Point mutations in a nanobody designed against NblA

The target is the phycobilisome degradation protein NblA from Oscillatoriales.

Target sequence: MEIQGDRLSTEQLVERILLSGEVSRIDREQLKLALLNDSITEKELVLIEQVLDRVRKGLLNIVDKNSI

Starting nanobody, numbered sequentially along the chain: QVQLVESGGGLVQAGGSLRLSCAASGNIFGLSIMGWYRQTPGSQRELVATILFAEVLPAGNTNYVDSVKGRFTISGDNAKNTVYLQMSSLKPEDTAVYYCNLKRYNKESNSMDIYWGQGTQVTVSS

Backbone model:
């Protein structure tokens, strides 16, 4: 069932974002959920930081932006 | 190098309130997760609450252990690298040493650094 598939591993999520060069609103929600999970590991934190760092440097496109 | 400075612990009667503070000194750029853990003698350290500091993520950036939901509130001042734990409706079971925690990305080691405060005693008398 595809709803079950929306919980990608953090590694798979980060890999897809880095390969596409794009970070969607759904991606940002999934990253937040991973960060707030009680069981998040150091490896997962480092992977998510790699995505956020690239966003800060303008190296990834934010595609569901909430602009004013 | 980061140091965590805790304050606000003490003795309080059941039903009372306390506010803990934890300030991180030093540079904490990028992804940071701060929070509070607690430990009683004979038990493992338990997560109490966490707050996420991230610029590009949606709102809703806190998490709590079930036993404190509705009674404790974690909040943060990102500009001051400080988190607060407002504790209300305190119970004797909340008696513990409370530790501030920071997880932060270290680009030199490509890993997350974990820092702990020295702990502050919270004692709730019945």
């Amino acid at each position: 069932m595809e709803i079950q598939g929306d919980r990608l591993s953090t590694e798979q999520l980060v890999e897809r974002i880095l390969l596409s060069g794009e970070v969607s609103r759904i991606d940002r929600e999934q990253l937040k959920l991973a960060l707030l999970n009680d069981s998040i590991t150091e490896k997962e934190l480092v992977l998510i930081e790699q995505v956020l760092d690239r966003v800060r440097k303008g190296l990834l496109n934010i595609v569901d932006k909430n602009s004013i | 190098q980061v140091q965590l400075v805790e304050s606000g612990g003490g003795l309080v009667q059941a039903g009372g309130s306390l506010r803990l503070s934890c300030a991180a000194s030093g540079n904490i750029f990028g992804l940071s997760i701060m929070g509070w853990y607690r430990q009683t003698p004979g038990s493992q350290r338990e997560l109490v609450a966490t707050i996420l500091f991230a610029e590009v993520l949606p709102a809703g950036n806190t998490n709590y252990v079930d036993s404190v939901k509705g009674r404790f509130t974690i909040s943060g001042d990102n500009a001051k690298n400080t988190v607060y734990l407002q504790m209300s409706s305190l119970k004797p079971e909340d008696t513990a040493v409370y530790y501030c925690n920071l997880k932060r990305y270290n680009k030199e080691s490509n890993s997350m650094d974990i820092y702990w405060g020295q702990g502050t005693q919270v004692t709730v008398s019945s």

All structures and effects described here come from computational prediction, and none has been confirmed by experiment.

The first step, Lys103Gln in the binder's CDR3, is disfavored by the calculation. Neither the starting design nor the variant can be placed reliably on the target, so no contact explains the difference. Lys103 is retained.

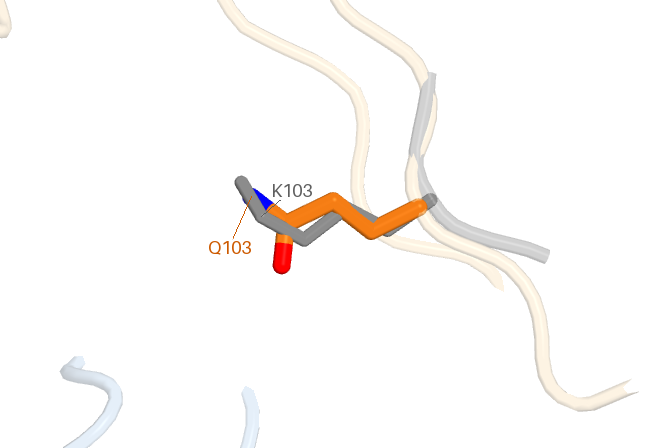
Lys103Gln, with the old binder overlaid on the new pose, the old side chain gray and the new one orange; target residues, otherwise blue, are too distant to be drawn. These views use one predicted model apiece and draw its polar contacts as dashes; a bond that most other predictions lack is treated as absent in the text.

Met112Ile, also in CDR3, leaves predicted binding about the same. The variant does adopt a defined pose, with Ile112 lying against target Glu42, Leu45 and Val46 and forming a backbone hydrogen bond to Glu42. These contacts bring no clear advantage, and the mutation is not kept.

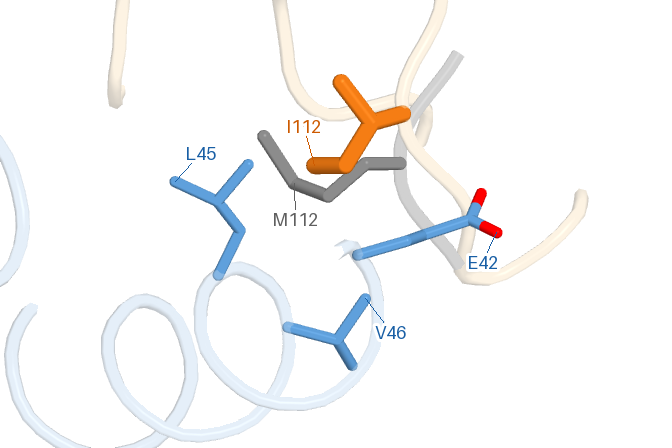
Met112Ile with target Glu42, Leu45 and Val46.

In CDR2, Leu57Ser is predicted to weaken binding. A small polar side chain replaces a larger hydrophobic one, but the binding mode is uncertain both before and after, so the loss cannot be traced to a particular contact.

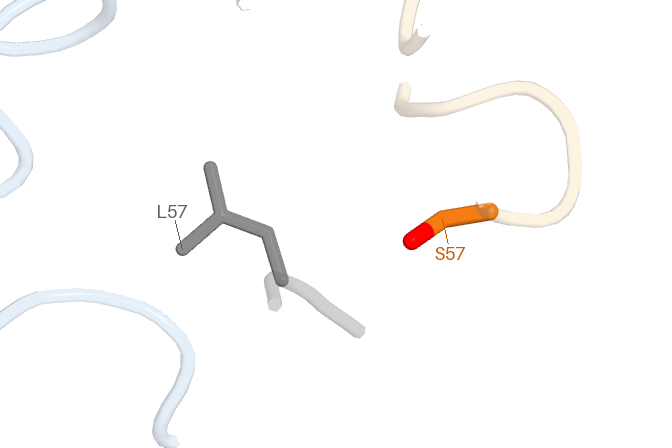
Leu57Ser, with the old binder overlaid on the new pose and no target residue near enough to draw.

Leu52His, in the same binder loop, is computed to be unfavorable. The complex remains poorly defined. A polar ring may suit this position less well than an aliphatic chain, although that inference rests on chemistry alone.

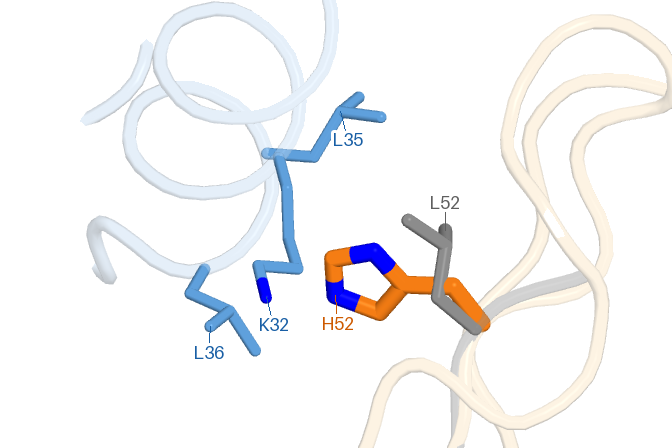
Leu52His near target Lys32, Leu35 and Leu36, with the old binder overlaid on the new pose.

Binder Leu57Ala is expected to reduce affinity, and again no reliable pose emerges. Alanine shortens the side chain without adding a polar group, which suggests that lost hydrophobic bulk is the problem it shares with serine.

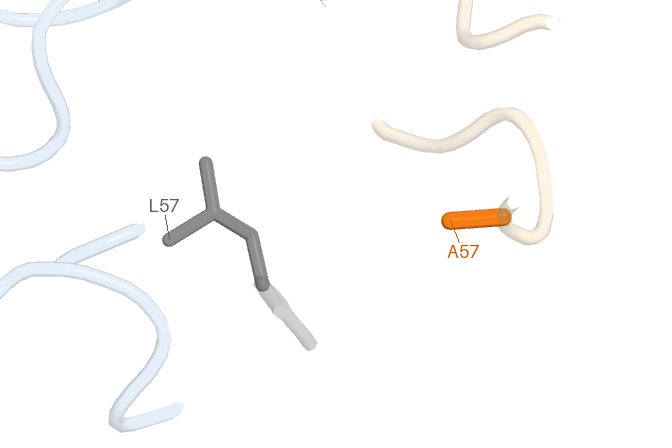
Leu57Ala, with the old binder overlaid on the new pose and no target residue within drawing range.

At the same position, Leu57Asp is disfavored by the calculation. Aspartate resembles leucine in outline but is charged and costly to remove from water. The result fits a preference for a sizable nonpolar residue, though the pose is too uncertain to confirm this.

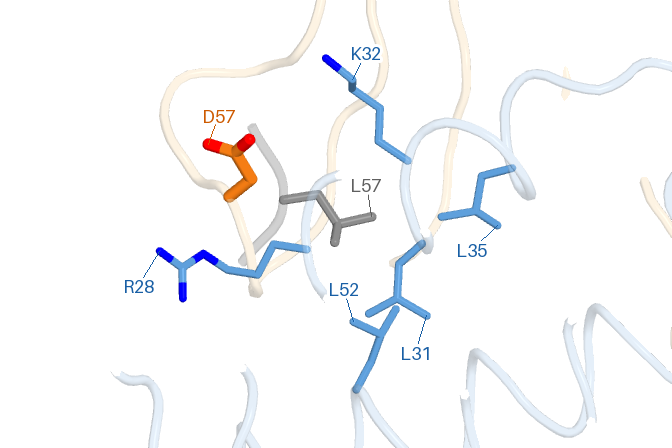
Leu57Asp with target Arg28, Leu31, Lys32, Leu35 and Leu52.

Lys103Tyr in CDR3 is computed to be roughly neutral. The variant settles into a defined pose in which the aromatic ring meets target Leu36. That contact yields no clear gain, and the starting sequence remains the best design so far.

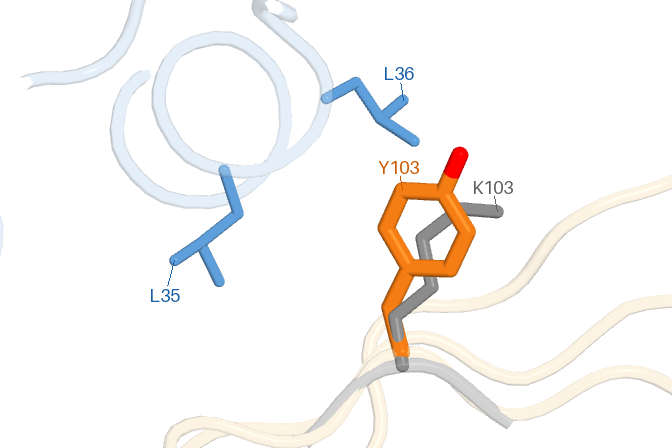
Lys103Tyr near target Leu35 and Leu36, with the old binder overlaid on the new pose.

Leu31Tyr in the binder's CDR1 is predicted to weaken binding. Tyrosine is larger and more polar than leucine, but without a dependable placement for either design the cause stays open. The leucine is kept.

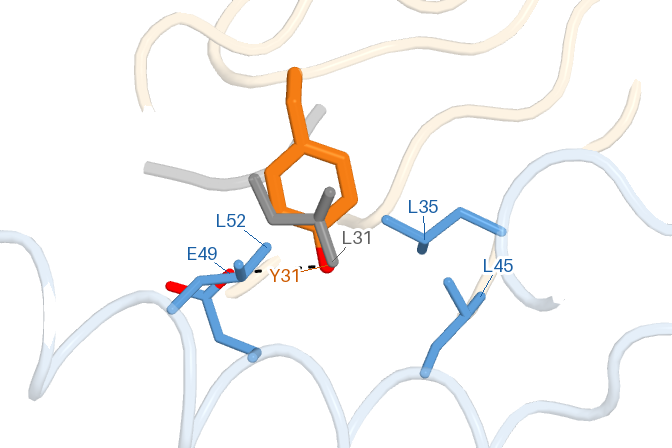
Leu31Tyr with target Leu35, Leu45, Glu49 and Leu52.

Leu52Ile in the binder's CDR2 is strongly favored by the calculation. The previously uncertain complex becomes well defined, with Ile52 resting on target Lys32, Leu35 and Leu36. The two leucines and the aliphatic stem of the lysine offer a nonpolar patch on one face of a helix. Since isoleucine and leucine are isomers, the gain probably comes from shape: branching next to the backbone may fit this patch better or help to set the conformation of the loop. The mutation is carried forward.

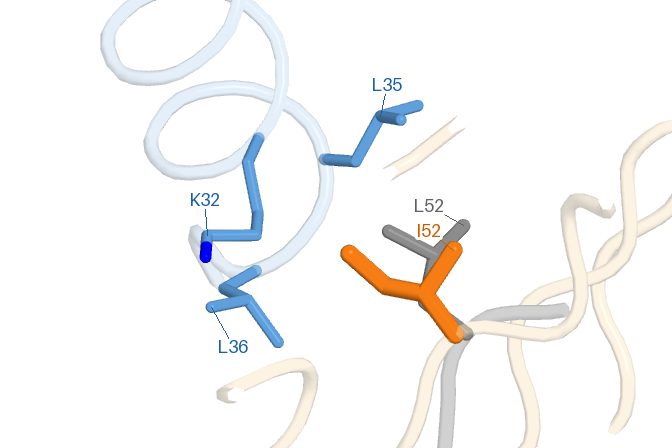
Leu52Ile with target Lys32, Leu35 and Leu36.

On this new background, Ser111Thr in CDR3 has essentially no effect on predicted affinity. The serine only grazes target Glu42 and Val46, whereas threonine sits more closely against Glu42. An extra methyl group seems to matter little here, and serine stays.

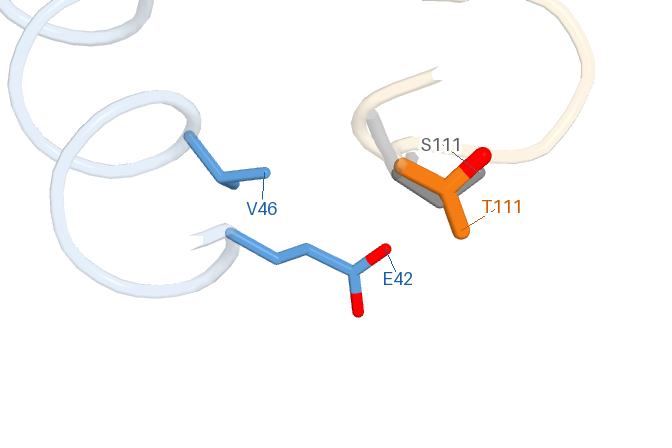
Ser111Thr with target Glu42 and Val46.

Binder Ile52Met is expected to reduce affinity sharply. The defined pose is lost, and with it the packing against target Lys32, Leu35 and Leu36. Methionine, like the original leucine, is hydrophobic but lacks a branch at the beta carbon. Hydrophobicity alone therefore appears insufficient, and Ile52 is retained.

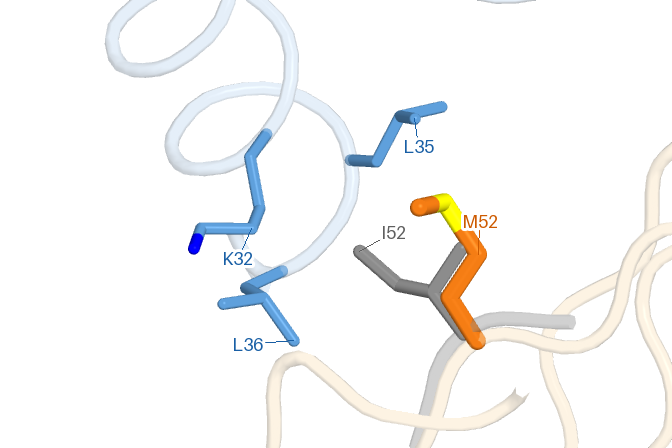
Ile52Met overlaid on the earlier pose, with target Lys32, Leu35 and Leu36.

Leu57Glu in CDR2 is computed to be highly unfavorable. In the best design so far, the leucine makes only glancing contact with target Arg28, Leu35 and Leu52, yet the variant can no longer be placed reliably. Such light contacts do not explain the size of the loss. As with serine, alanine and aspartate, removing nonpolar bulk may disturb the loop or its approach to the target.

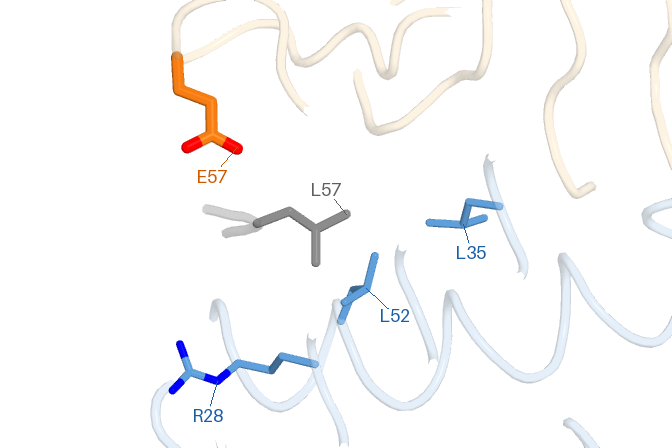
Leu57Glu overlaid on the earlier pose, with target Arg28, Leu35 and Leu52.

In CDR3, Tyr105Asp is predicted to weaken binding greatly. The tyrosine covers target Leu45, Val46 and Glu49, while aspartate reaches only Glu49 and brings a negative charge close to it. Lost packing and charge repulsion probably both contribute. A new contact between binder Ile33 and target Leu45 does not compensate.

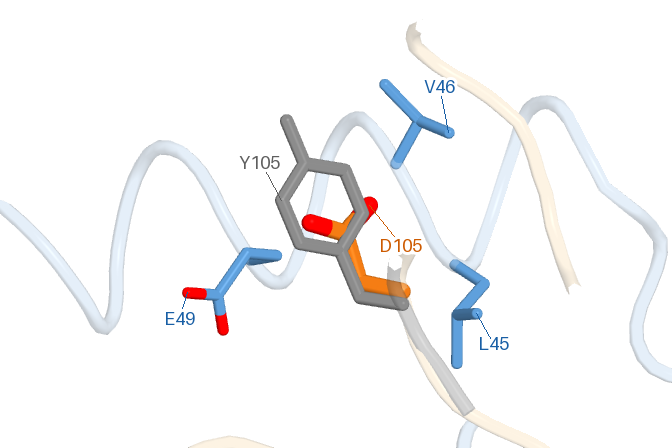
Tyr105Asp with target Leu45, Val46 and Glu49.

Val56Phe in CDR2 is predicted to strengthen binding. Valine contacts target Leu52, Val55 and Arg56. Phenylalanine keeps the contacts with Val55 and Arg56 and gains a backbone hydrogen bond to target Arg28. The ring cannot make that bond itself, so it may act by seating the loop differently while covering the target valine and the stem of Arg56. Phe56 joins Ile52 in the best design so far.

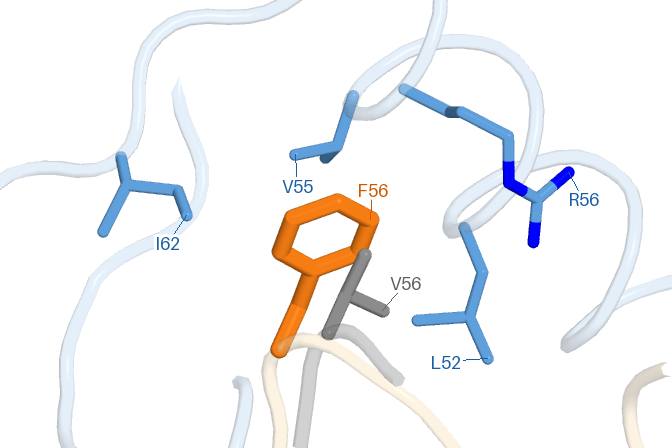
Val56Phe with target Leu52, Val55, Arg56 and Ile62.

Binder Tyr105Asp, now made in the presence of Phe56, is disfavored by the calculation. Contact with target Leu45 and Val46 is again lost, and the aspartate again lies close to target Glu49. This time binder Lys107 forms salt bridges with target Glu49 and Asp53. These may explain why the penalty is smaller than before, but the tyrosine is still preferred.

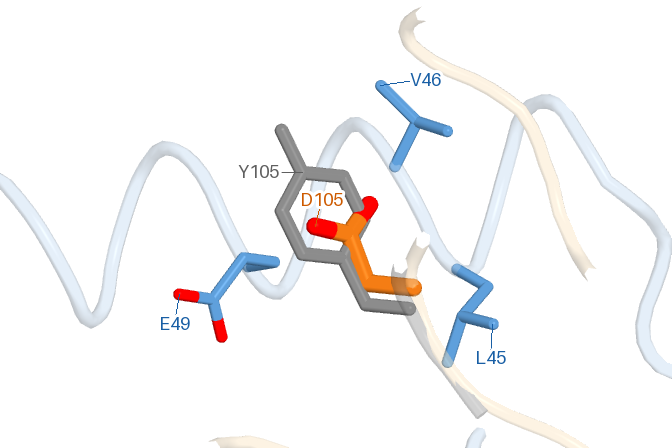
Tyr105Asp in the Phe56 background, with target Leu45, Val46 and Glu49.

Met112Arg in CDR3 is expected to reduce affinity. Methionine lies along target Glu42 and Leu45, with a backbone hydrogen bond to Glu42. Arginine does not pair with that glutamate; it hydrogen bonds to the backbone of target Leu35, and the binder shifts. Binder Ile33 moves from target Ile40 to Leu36, and binder Glu55 gains packing against target Leu52 and Arg56. Meanwhile binder Leu31 loses target Leu45, and binder Leu47 loses target Asp38. Given the earlier tolerance of isoleucine, position 112 appears to prefer a nonpolar side chain, and methionine stays.

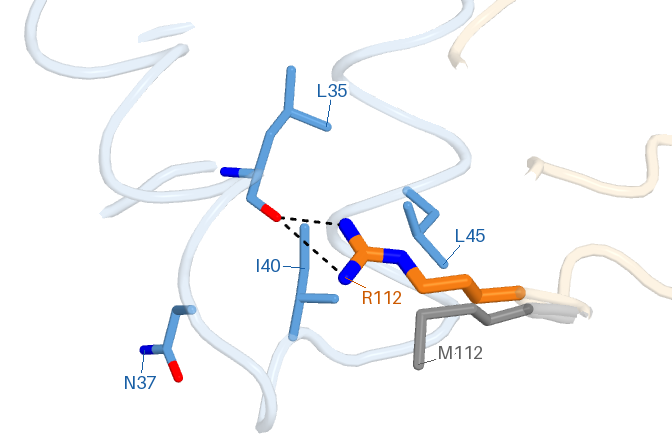
Met112Arg near target Leu35, Asn37, Ile40 and Leu45, with the old binder overlaid on the new pose.

Leu31Lys in the binder's CDR1 is strongly disfavored by the calculation. The leucine contacts target Leu35, Leu45 and Glu49, whereas the lysine variant has no well-defined binding mode. Placing a charge beside two leucines probably costs more than pairing with the glutamate could return. Together with the tyrosine result, this suggests a site suited to an aliphatic residue of moderate size.

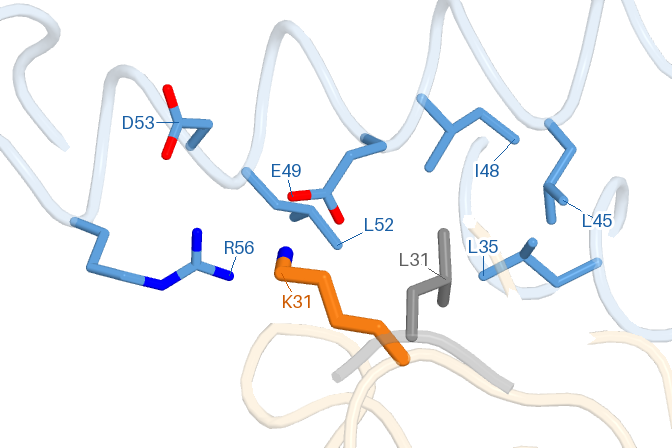
Leu31Lys overlaid on the earlier pose, with target residues including Leu35, Leu45, Ile48 and Glu49.

Thr50Leu in CDR2 is computed to be favorable. Threonine touches target Leu36, and leucine keeps that contact while extending to Asp38 in the adjoining target loop. Binder Leu57 also comes to rest against target Lys32. The longer, nonpolar side chain plausibly covers the area around target Leu36 more completely. Leu50 is carried forward with Ile52 and Phe56.

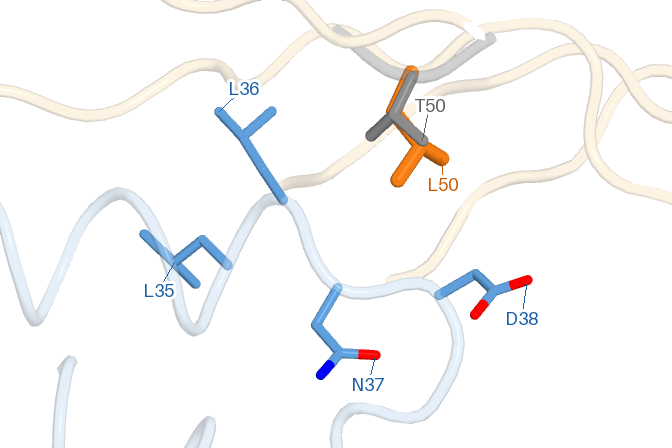
Thr50Leu with target Leu35, Leu36, Asn37 and Asp38.

In CDR1, Ile33Tyr is predicted to weaken binding substantially. Isoleucine fits against target Leu35 and Ile40. Tyrosine keeps the contact with Leu35, adds a hydrogen bond to its backbone and exchanges Ile40 for target Leu45. Elsewhere, binder Leu47 loses target Asp38, binder Leu50 loses target Leu36, and binder Gly60 loses its backbone hydrogen bond to target Lys32. The ring may be too large for the site, prying neighboring contacts apart, and the mutation is not kept.

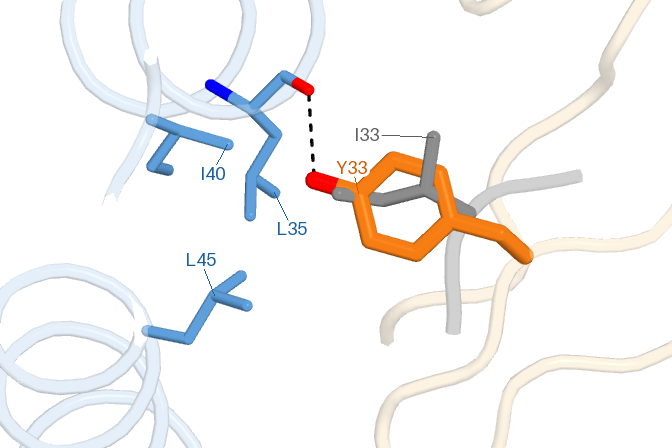
Ile33Tyr with target Leu35, Ile40 and Leu45.

The best design overall carries Thr50Leu, Leu52Ile and Val56Phe, all in CDR2. It is strongly favored by the calculation over the starting nanobody, and its interface is predicted with confidence.

Final sequence: QVQLVESGGGLVQAGGSLRLSCAASGNIFGLSIMGWYRQTPGSQRELVALIIFAEFLPAGNTNYVDSVKGRFTISGDNAKNTVYLQMSSLKPEDTAVYYCNLKRYNKESNSMDIYWGQGTQVTVSS

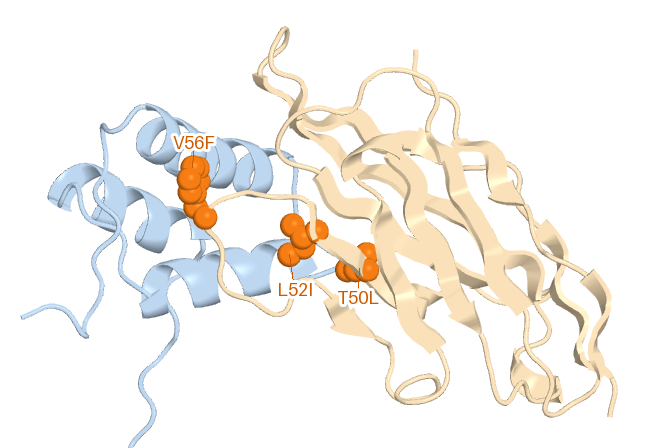
The final complex, with the target pale blue, the binder pale orange and the side chains that differ from the start shown as orange spheres.

For this target, the predictions favor closely fitted nonpolar side chains over the surface around target Lys32, Leu35, Leu36, Ile40 and Leu45. Binder position 52 is especially sensitive to shape, preferring isoleucine to leucine, methionine or histidine. Binder Leu50, Ile33 and Leu31 extend this aliphatic surface, and position 112 accepts methionine or, in the starting background, isoleucine. Aromatic residues are favored over the alternatives tried at two positions. Binder Phe56 meets target Leu52, Val55, Arg56 and Ile62 in the final model, and binder Tyr105 lies against target Val46 and Glu49. Leucine is preferred at binder position 57, beside target Arg28 and Lys32.

Polar contacts in the modelled interface come mainly through backbone hydrogen bonds, from binder Phe56 to target Arg28, binder Ala59 and Gly60 to target Lys32, and binder Met112 to target Glu42. Binder Glu55 adds a salt bridge to target Arg56. Although charged target residues surround the site, the predictions disfavor each charge introduced at binder positions 31, 57, 105 and 112, even where an opposite charge lies nearby. They also favor avoiding small residues at position 57 and a bulky tyrosine at positions 31 and 33.